# Fitting a minibinder to a bacterial nucleotidyltransferase

This site on a bacterial nucleotidyltransferase poses a problem of mixed chemistry. A loop rich in proline and leucine lies near a strand and helices that carry both nonpolar and charged side chains. A binder has to cover the nonpolar surface while leaving the polar groups with partners or access to water.

The target sequence is: MPALQADEIFACLGRHKVSYVVIGGLAAVLHGSPLPTLDVDICPSREPGNLEGLAAALREMDARIRTPDSPEGLRFACDAQFLGSLRLVNLVTRFGDLDVAFEPSGTTGFSDLEPRAVVMTIKEMELRVAALGDLIRSKEAASRPKDQRSLPLLRLLLEEVEKRRREPCS

The starting design, an 83-residue minibinder, is: NDSEEELENKERKFRLDVKALKHRDEVIEQVKSMSPEQKKFYLKRLLRDIDIFKRLEENGLDDDEEYKEAREFILELIKLLEQ

Structure prediction before any mutation:
Amino acid sequence: MPALQADEIFACLGRHKVSYVVIGGLAAVLHGSPLPTLDVDICPSREPGNLEGLAAALREMDARIRTPDSPEGLRFACDAQFLGSLRLVNLVTRFGDLDVAFEPSGTTGFSDLEPRAVVMTIKEMELRVAALGDLIRSKEAASRPKDQRSLPLLRLLLEEVEKRRREPCS
Amino acid sequence: NDSEEELENKERKFRLDVKALKHRDEVIEQVKSMSPEQKKFYLKRLLRDIDIFKRLEENGLDDDEEYKEAREFILELIKLLEQ
Repeated sequence: MPALQADEIFACLGRHKVSYVVIGGLAAVLHGSPLPTLDVDICPSREPGNLEGLAAALREMDARIRTPDSPEGLRFACDAQFLGSLRLVNLVTRFGDLDVAFEPSGTTGFSDLEPRAVVMTIKEMELRVAALGDLIRSKEAASRPKDQRSLPLLRLLLEEVEKRRREPCS
Repeated sequence: NDSEEELENKERKFRLDVKALKHRDEVIEQVKSMSPEQKKFYLKRLLRDIDIFKRLEENGLDDDEEYKEAREFILELIKLLEQ
């Protein structure tokens, strides 16, 4: 079973200068969640130049639309115009599953998330990671059964992060 | 000789590998090649993971098989780091 190569996904997005915020389970991991995640979730900017860069990155990763009925994914016209028409697309790439959410539940997208995003460095790459408060806000708005199961963990993580902020030397 | 920030950045990469489901054997080999300084720092972070699992258990939120598998792997890594 192929492993998720999240760093390769981030590296490819970086080569194409894509602006995005990391969200979802991987964002929780970067905030300290002990649970594994099976995909990368991002919220990219809808700026036209950014959509061009995103499309180029997705083509480089051989991105295909992920559906239950097609294990290898569906080919699609991966360009800025198609991407600009979407709110959400679930993809499979040669580096693993990638979900692109232009408007995560409970948010208005990149411009909503980016101002509070935490910048984290991984392998000399700077990533903008959604704030825990925004991850919680989005999960609360989605209200799916799996989101309700993940909220207690996210709230515990927020408590830990806020505790460390009040006690920075220990 | 790593600064605390350098250790934190390297630990973030390790955390990504562990939690983004990189092949278990690759993660285990990374642990075996770590310096004593890295082992000490990463052990501290993995013990935080165990504390989070304990708090989830105290709130009745630990019955998911995925949580049990994740905890078992983290305990395995802790044992390796303590060697």

All structures and binding effects here are computed by a model rather than measured. Each step mutates the baseline, the best design so far, and a mutation is carried forward only if it is predicted to strengthen binding.

## Helices 3 and 4 against the target's helix and loop

Step 1 makes R48D in binder helix 3. R48 lies against target R164, placing two positive charges close together. The mutation is predicted to weaken binding greatly. The model finds no reliable placement for the variant, so contacts cannot explain why this seemingly sensible charge reversal fares badly.

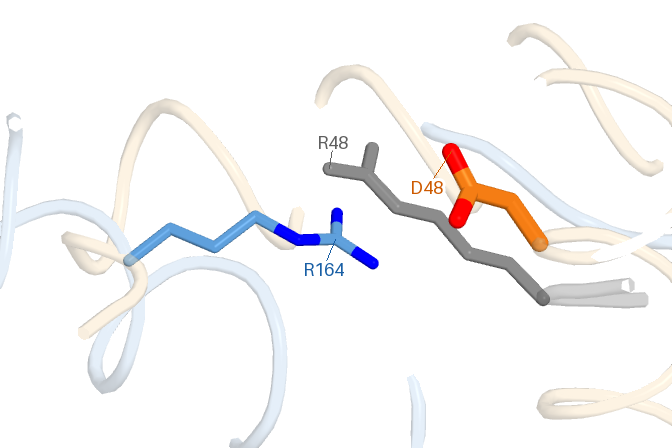
R48D beside target R164, with the variant overlaid on the baseline pose, the old side chain in gray, the new one in orange and the target in blue. These views use one predicted model apiece and draw its polar contacts as dashes; the discussion ignores those that don't recur across predictions.

Step 2 makes R55Y. Binder R55 touches target L156 and forms salt bridges with target E159 and E160. The change is predicted to be very harmful, and the bound arrangement is again uncertain. Tyrosine has no positive charge to offer the glutamates, which is a likely cause.

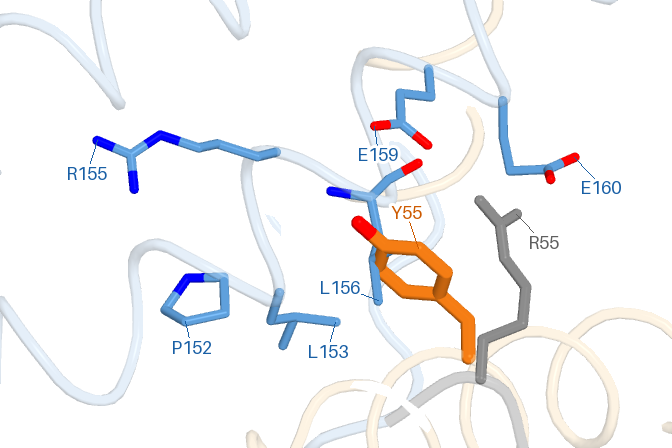
R55Y overlaid on the baseline pose, near target L156, E159 and E160.

Step 3 makes I74L in binder helix 4, where isoleucine only grazes target P34. Binding is predicted to weaken. Leucine makes the same marginal contact, so the interface offers no clear explanation.

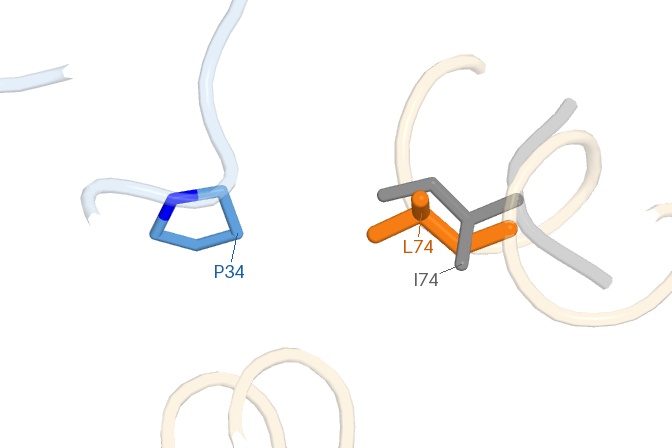
I74L beside target P34.

Step 4 makes D49M in helix 3, replacing an aspartate that rests against target P34. This is predicted to be harmful. Methionine keeps the contact, while binder K19 gains a hydrogen bond to the target's P34 backbone and a contact with P36. Aspartate's small size or charge may matter more than these additions.

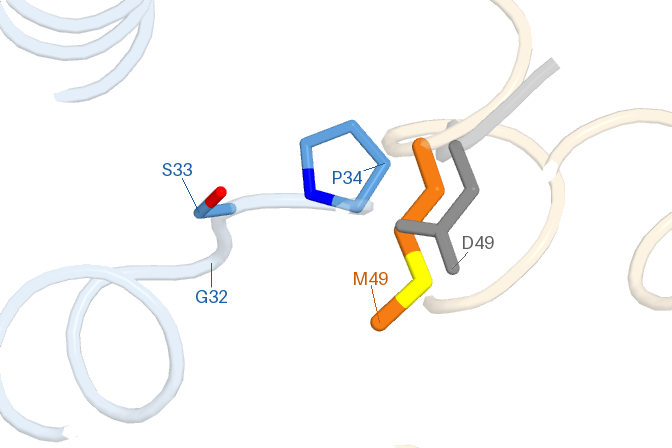
D49M beside target G32, S33 and P34.

## The strand edge and the proline-rich loop

Step 5 makes R12Y in binder helix 1. R12 lies against target M120 and I122 and hydrogen-bonds to the backbone of T121 between them. The mutation is predicted to be harmless, with no clear benefit, so the baseline stands. Tyrosine keeps both nonpolar contacts but loses the hydrogen bond. New contacts from binder R15, L21 and H23 to target L30, D7 and P2, respectively, may offset the loss.

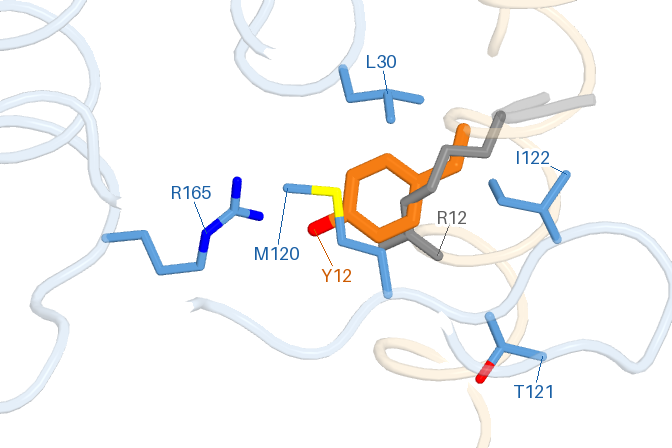
R12Y with target M120, T121 and I122.

Step 6 makes A70R in helix 4, where alanine touches target P36. The mutation is predicted to weaken binding. Arginine keeps that contact and hydrogen-bonds to the target's P34 backbone. Binder K19 gains a bond to the target's S33 backbone, but binder R12 loses its bond to target T121. Accommodating the long side chain may disturb the fit elsewhere.

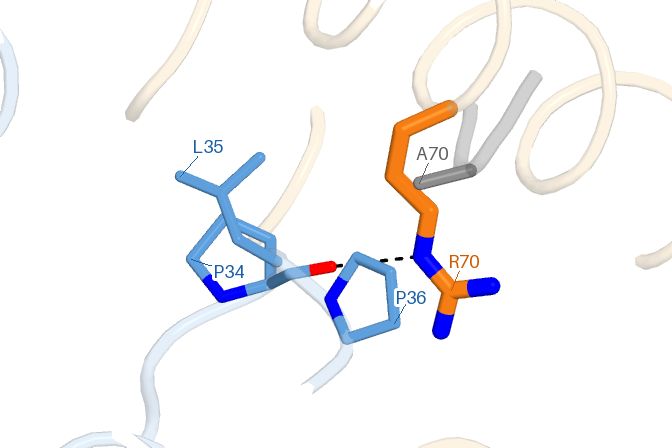
A70R beside target P34, L35 and P36.

Step 7 makes Y67I, also in helix 4, where tyrosine leans on target L35. Predicted binding is essentially unchanged, and tyrosine stays. Isoleucine still reaches that leucine, and binder K19 adds a contact with target P36. A smaller nonpolar side chain seems sufficient in this baseline.

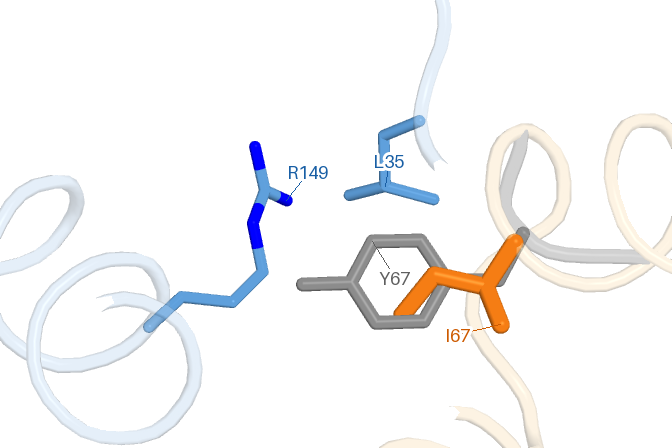
Y67I with target L35 and R149.

## Helix 3 and the target's glutamates

Step 8 makes N59R, replacing a binder asparagine that has no consistent target contact. The mutation is predicted to strengthen binding and joins the baseline. Arginine reaches target L156 and forms a salt bridge with target E159. Its length probably lets it cover nonpolar surface while delivering a charge to the acid.

Elsewhere, binder H23 and L56 gain contacts with target P2 and P152, respectively, and binder Y67 hydrogen-bonds to the target's R149 backbone.

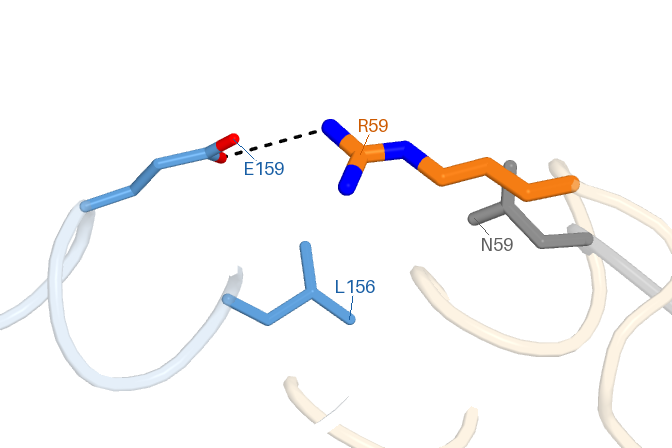
N59R with target L156 and E159.

## Helix 1 and the loop that follows it

Step 9 makes K19F. Binder K19 touches target V29, P34 and P36, and its backbone hydrogen-bonds to that of target T37. The change is predicted to be harmful. Phenylalanine keeps all of these except the P36 contact. Binder R15 loses its bond to the target's L30 backbone, and binder H23 no longer rests on target A3. A rigid ring may follow this surface less well than a flexible lysine.

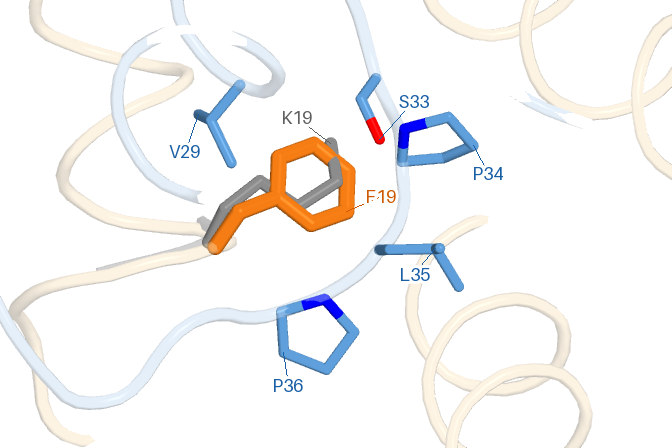
K19F among target V29, P34 and P36.

Step 10 makes R15M. Binder R15 hydrogen-bonds to the target backbone at V29 and L30 and touches target G32. Binding is predicted to weaken. Methionine finds no lasting contact, and binder L16, K19 and L21 rearrange theirs. The likely cost is that methionine's side chain cannot donate hydrogen bonds to backbone carbonyls.

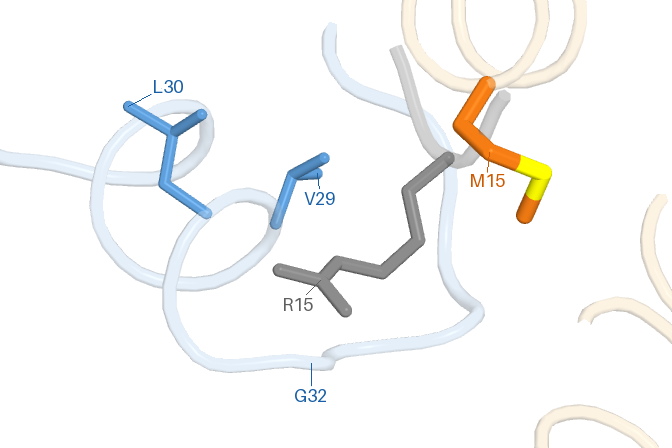
R15M beside target V29, L30 and G32.

Step 11 makes N9D, where the binder's asparagine touches target T121. This is predicted to be harmful. Aspartate instead contacts target I122 and hydrogen-bonds to the target's K123 backbone. Binder R15, L21 and H23 lose contacts with target G32, Q5 and P2, respectively, so the local gain may come at the expense of the wider fit.

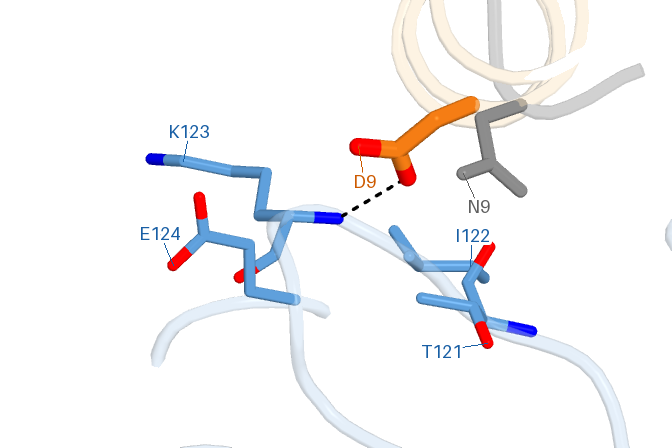
N9D with target T121, I122, K123 and E124.

Step 12 makes H23P in the loop after helix 1. Binder H23 lies against target P2 and A3 and hydrogen-bonds to the target backbone at M1 and A3. The mutation is predicted to weaken binding. Proline retains only a touch on A3, probably because it is short and cannot donate a hydrogen bond.

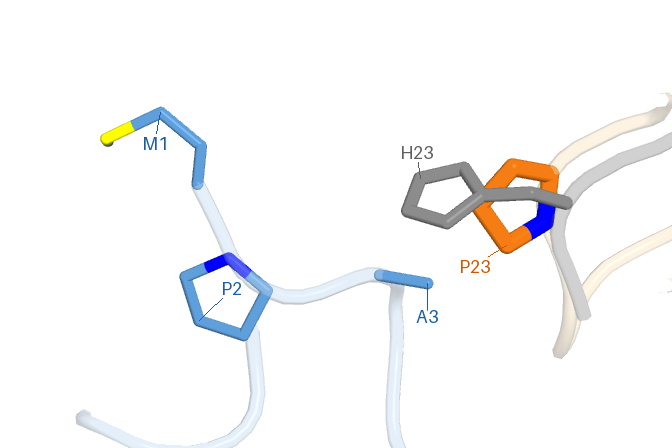
H23P beside target M1, P2 and A3.

Step 13 makes K19L, replacing the lysine that spans target V29, P34 and P36 and pairs its backbone with target T37. Predicted binding weakens. Leucine keeps V29 and P36 but loses P34 and the backbone pairing. Binder R15 trades its bonds to the target's V29 and L30 backbone for one to S33. Together with K19F, this suggests that hydrophobicity cannot replace lysine's slender shape or charge.

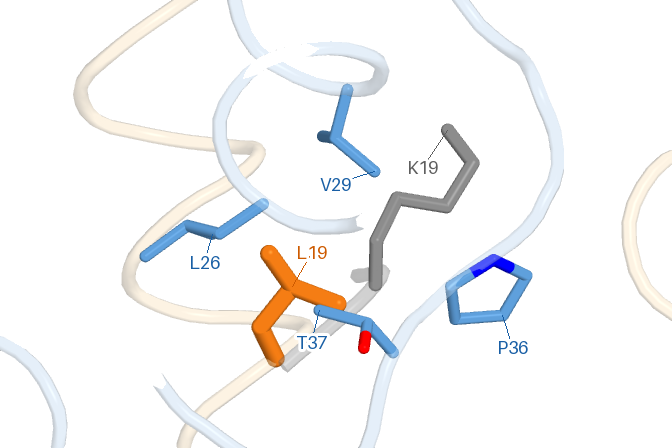
K19L near target V29, P36 and T37, with the baseline binder overlaid on the new pose.

Step 14 makes L21Q, where the binder's leucine touches target Q5 and A6. The mutation is predicted to be helpful and is carried forward with N59R. Glutamine lies against target A6 and D7 and hydrogen-bonds to the backbone of both, although binder L16 loses contact with target L30 and I122. Backbone groups near the start of a helix often lack partners, which may explain why an amide suits this spot.

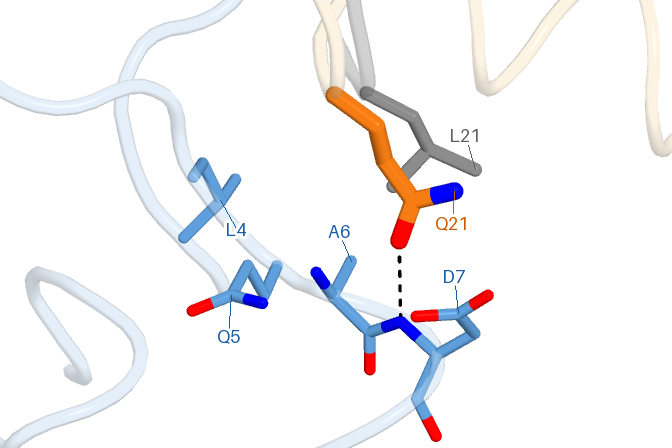
L21Q with target L4, Q5, A6 and D7.

## Around the target's loops and flanking helices

Step 15 makes D49H, again replacing the aspartate against target P34. It is predicted to weaken binding greatly. Histidine still touches the proline, but the binder shifts. Its K19 forms a salt bridge with target D97 and its H23 meets target L38, while its N9 and R12 lose contacts with the target strand. As with D49M, a larger side chain without the negative charge seems a poor fit.

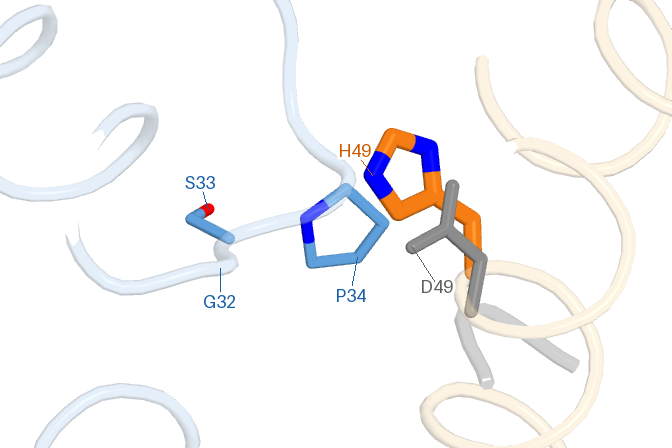
D49H beside target G32, S33 and P34.

Step 16 makes L61H in a binder loop, where leucine touches target P152. The predicted effect is neutral, so leucine stays. Histidine preserves the contact, which may be all this position requires, though binder N9 loses target T121 and binder R15 loses its bond to target V29.

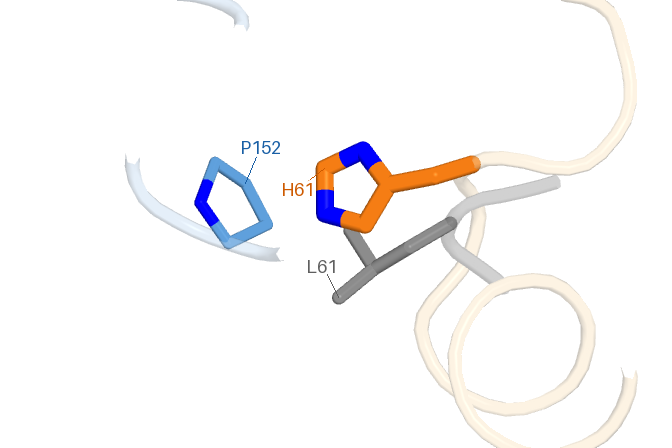
L61H beside target P152.

Step 17 makes R15G, removing the side chain that bonds to the target's V29 and L30 backbone and touches its G32. This is predicted to be very harmful. Glycine makes no stable contact. Binder R12, L16 and K19 gain interactions, but binder N9 loses target T121 and binder Q21 loses target A6. As with R15M, the missing hydrogen bonds probably matter, and glycine may also loosen the helix.

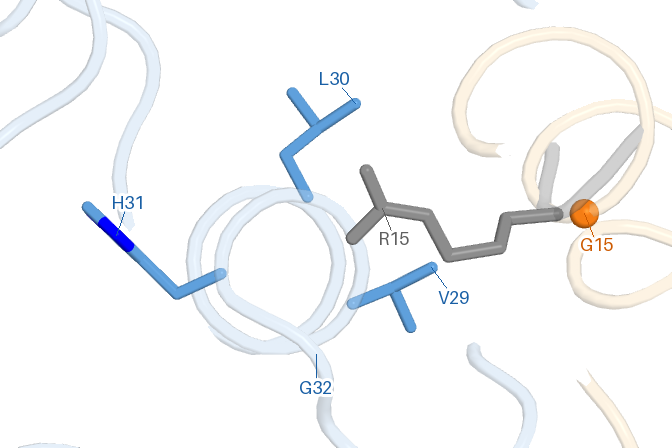
R15G with target V29, L30, H31 and G32.

Step 18 makes A20K in helix 1, where alanine only brushes target L4, L26 and T37. Binding is predicted to weaken sharply. The binder sits differently, with lysine just reaching target L38. The original, largely nonpolar space probably cannot hold a long, charged side chain.

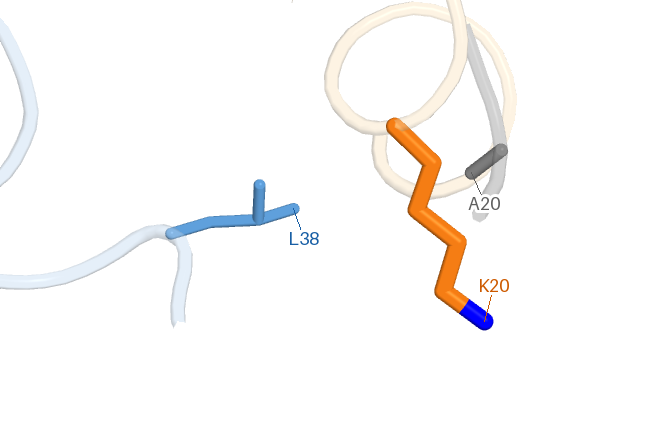
A20K near target L38, with the baseline binder overlaid on the new pose.

## The whole interface

The best design is L21Q/N59R, which is predicted to bind much more strongly than the start and has a confidently modelled interface.

Its sequence is: NDSEEELENKERKFRLDVKAQKHRDEVIEQVKSMSPEQKKFYLKRLLRDIDIFKRLEERGLDDDEEYKEAREFILELIKLLEQ

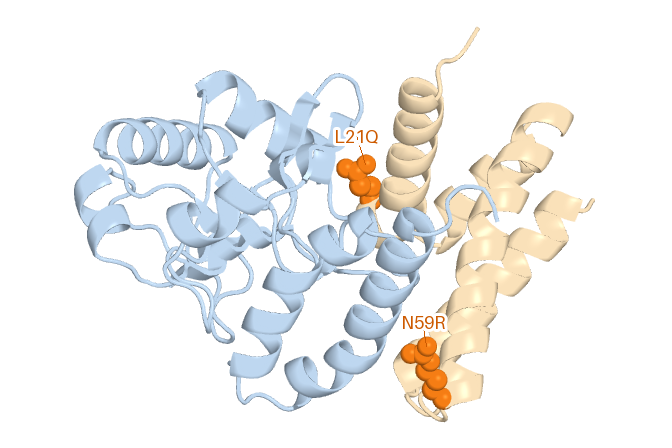
The final complex, with the target in pale blue, the binder in pale orange and the L21Q/N59R side chains as orange spheres.

The predictions favor a binder that supplies hydrogen bonds to the target's backbone. Binder R15, Q21 and H23 do so with polar side chains, while the flexible K19 lies across the proline-rich loop and pairs backbone to backbone with target T37.

Binder I52, F53 and L56 provide nonpolar cover for that loop and the target helix around L156, although no mutation tests them. Beside them, the predictions favor long, positive side chains at binder positions 55 and 59, facing target E160 and E159. Binder positions 12, 61 and 67 each tolerate the one replacement tried, which preserves their nonpolar contacts.

The predictions also favor keeping the binder's alanines at 20 and 70 and its aspartate at 49, along with N9, R48 and I74. They argue against exchanging K19 or the hydrogen-bonding R15 and H23 for nonpolar residues, adding bulk at the small positions, or reversing a charge merely because a like charge lies nearby.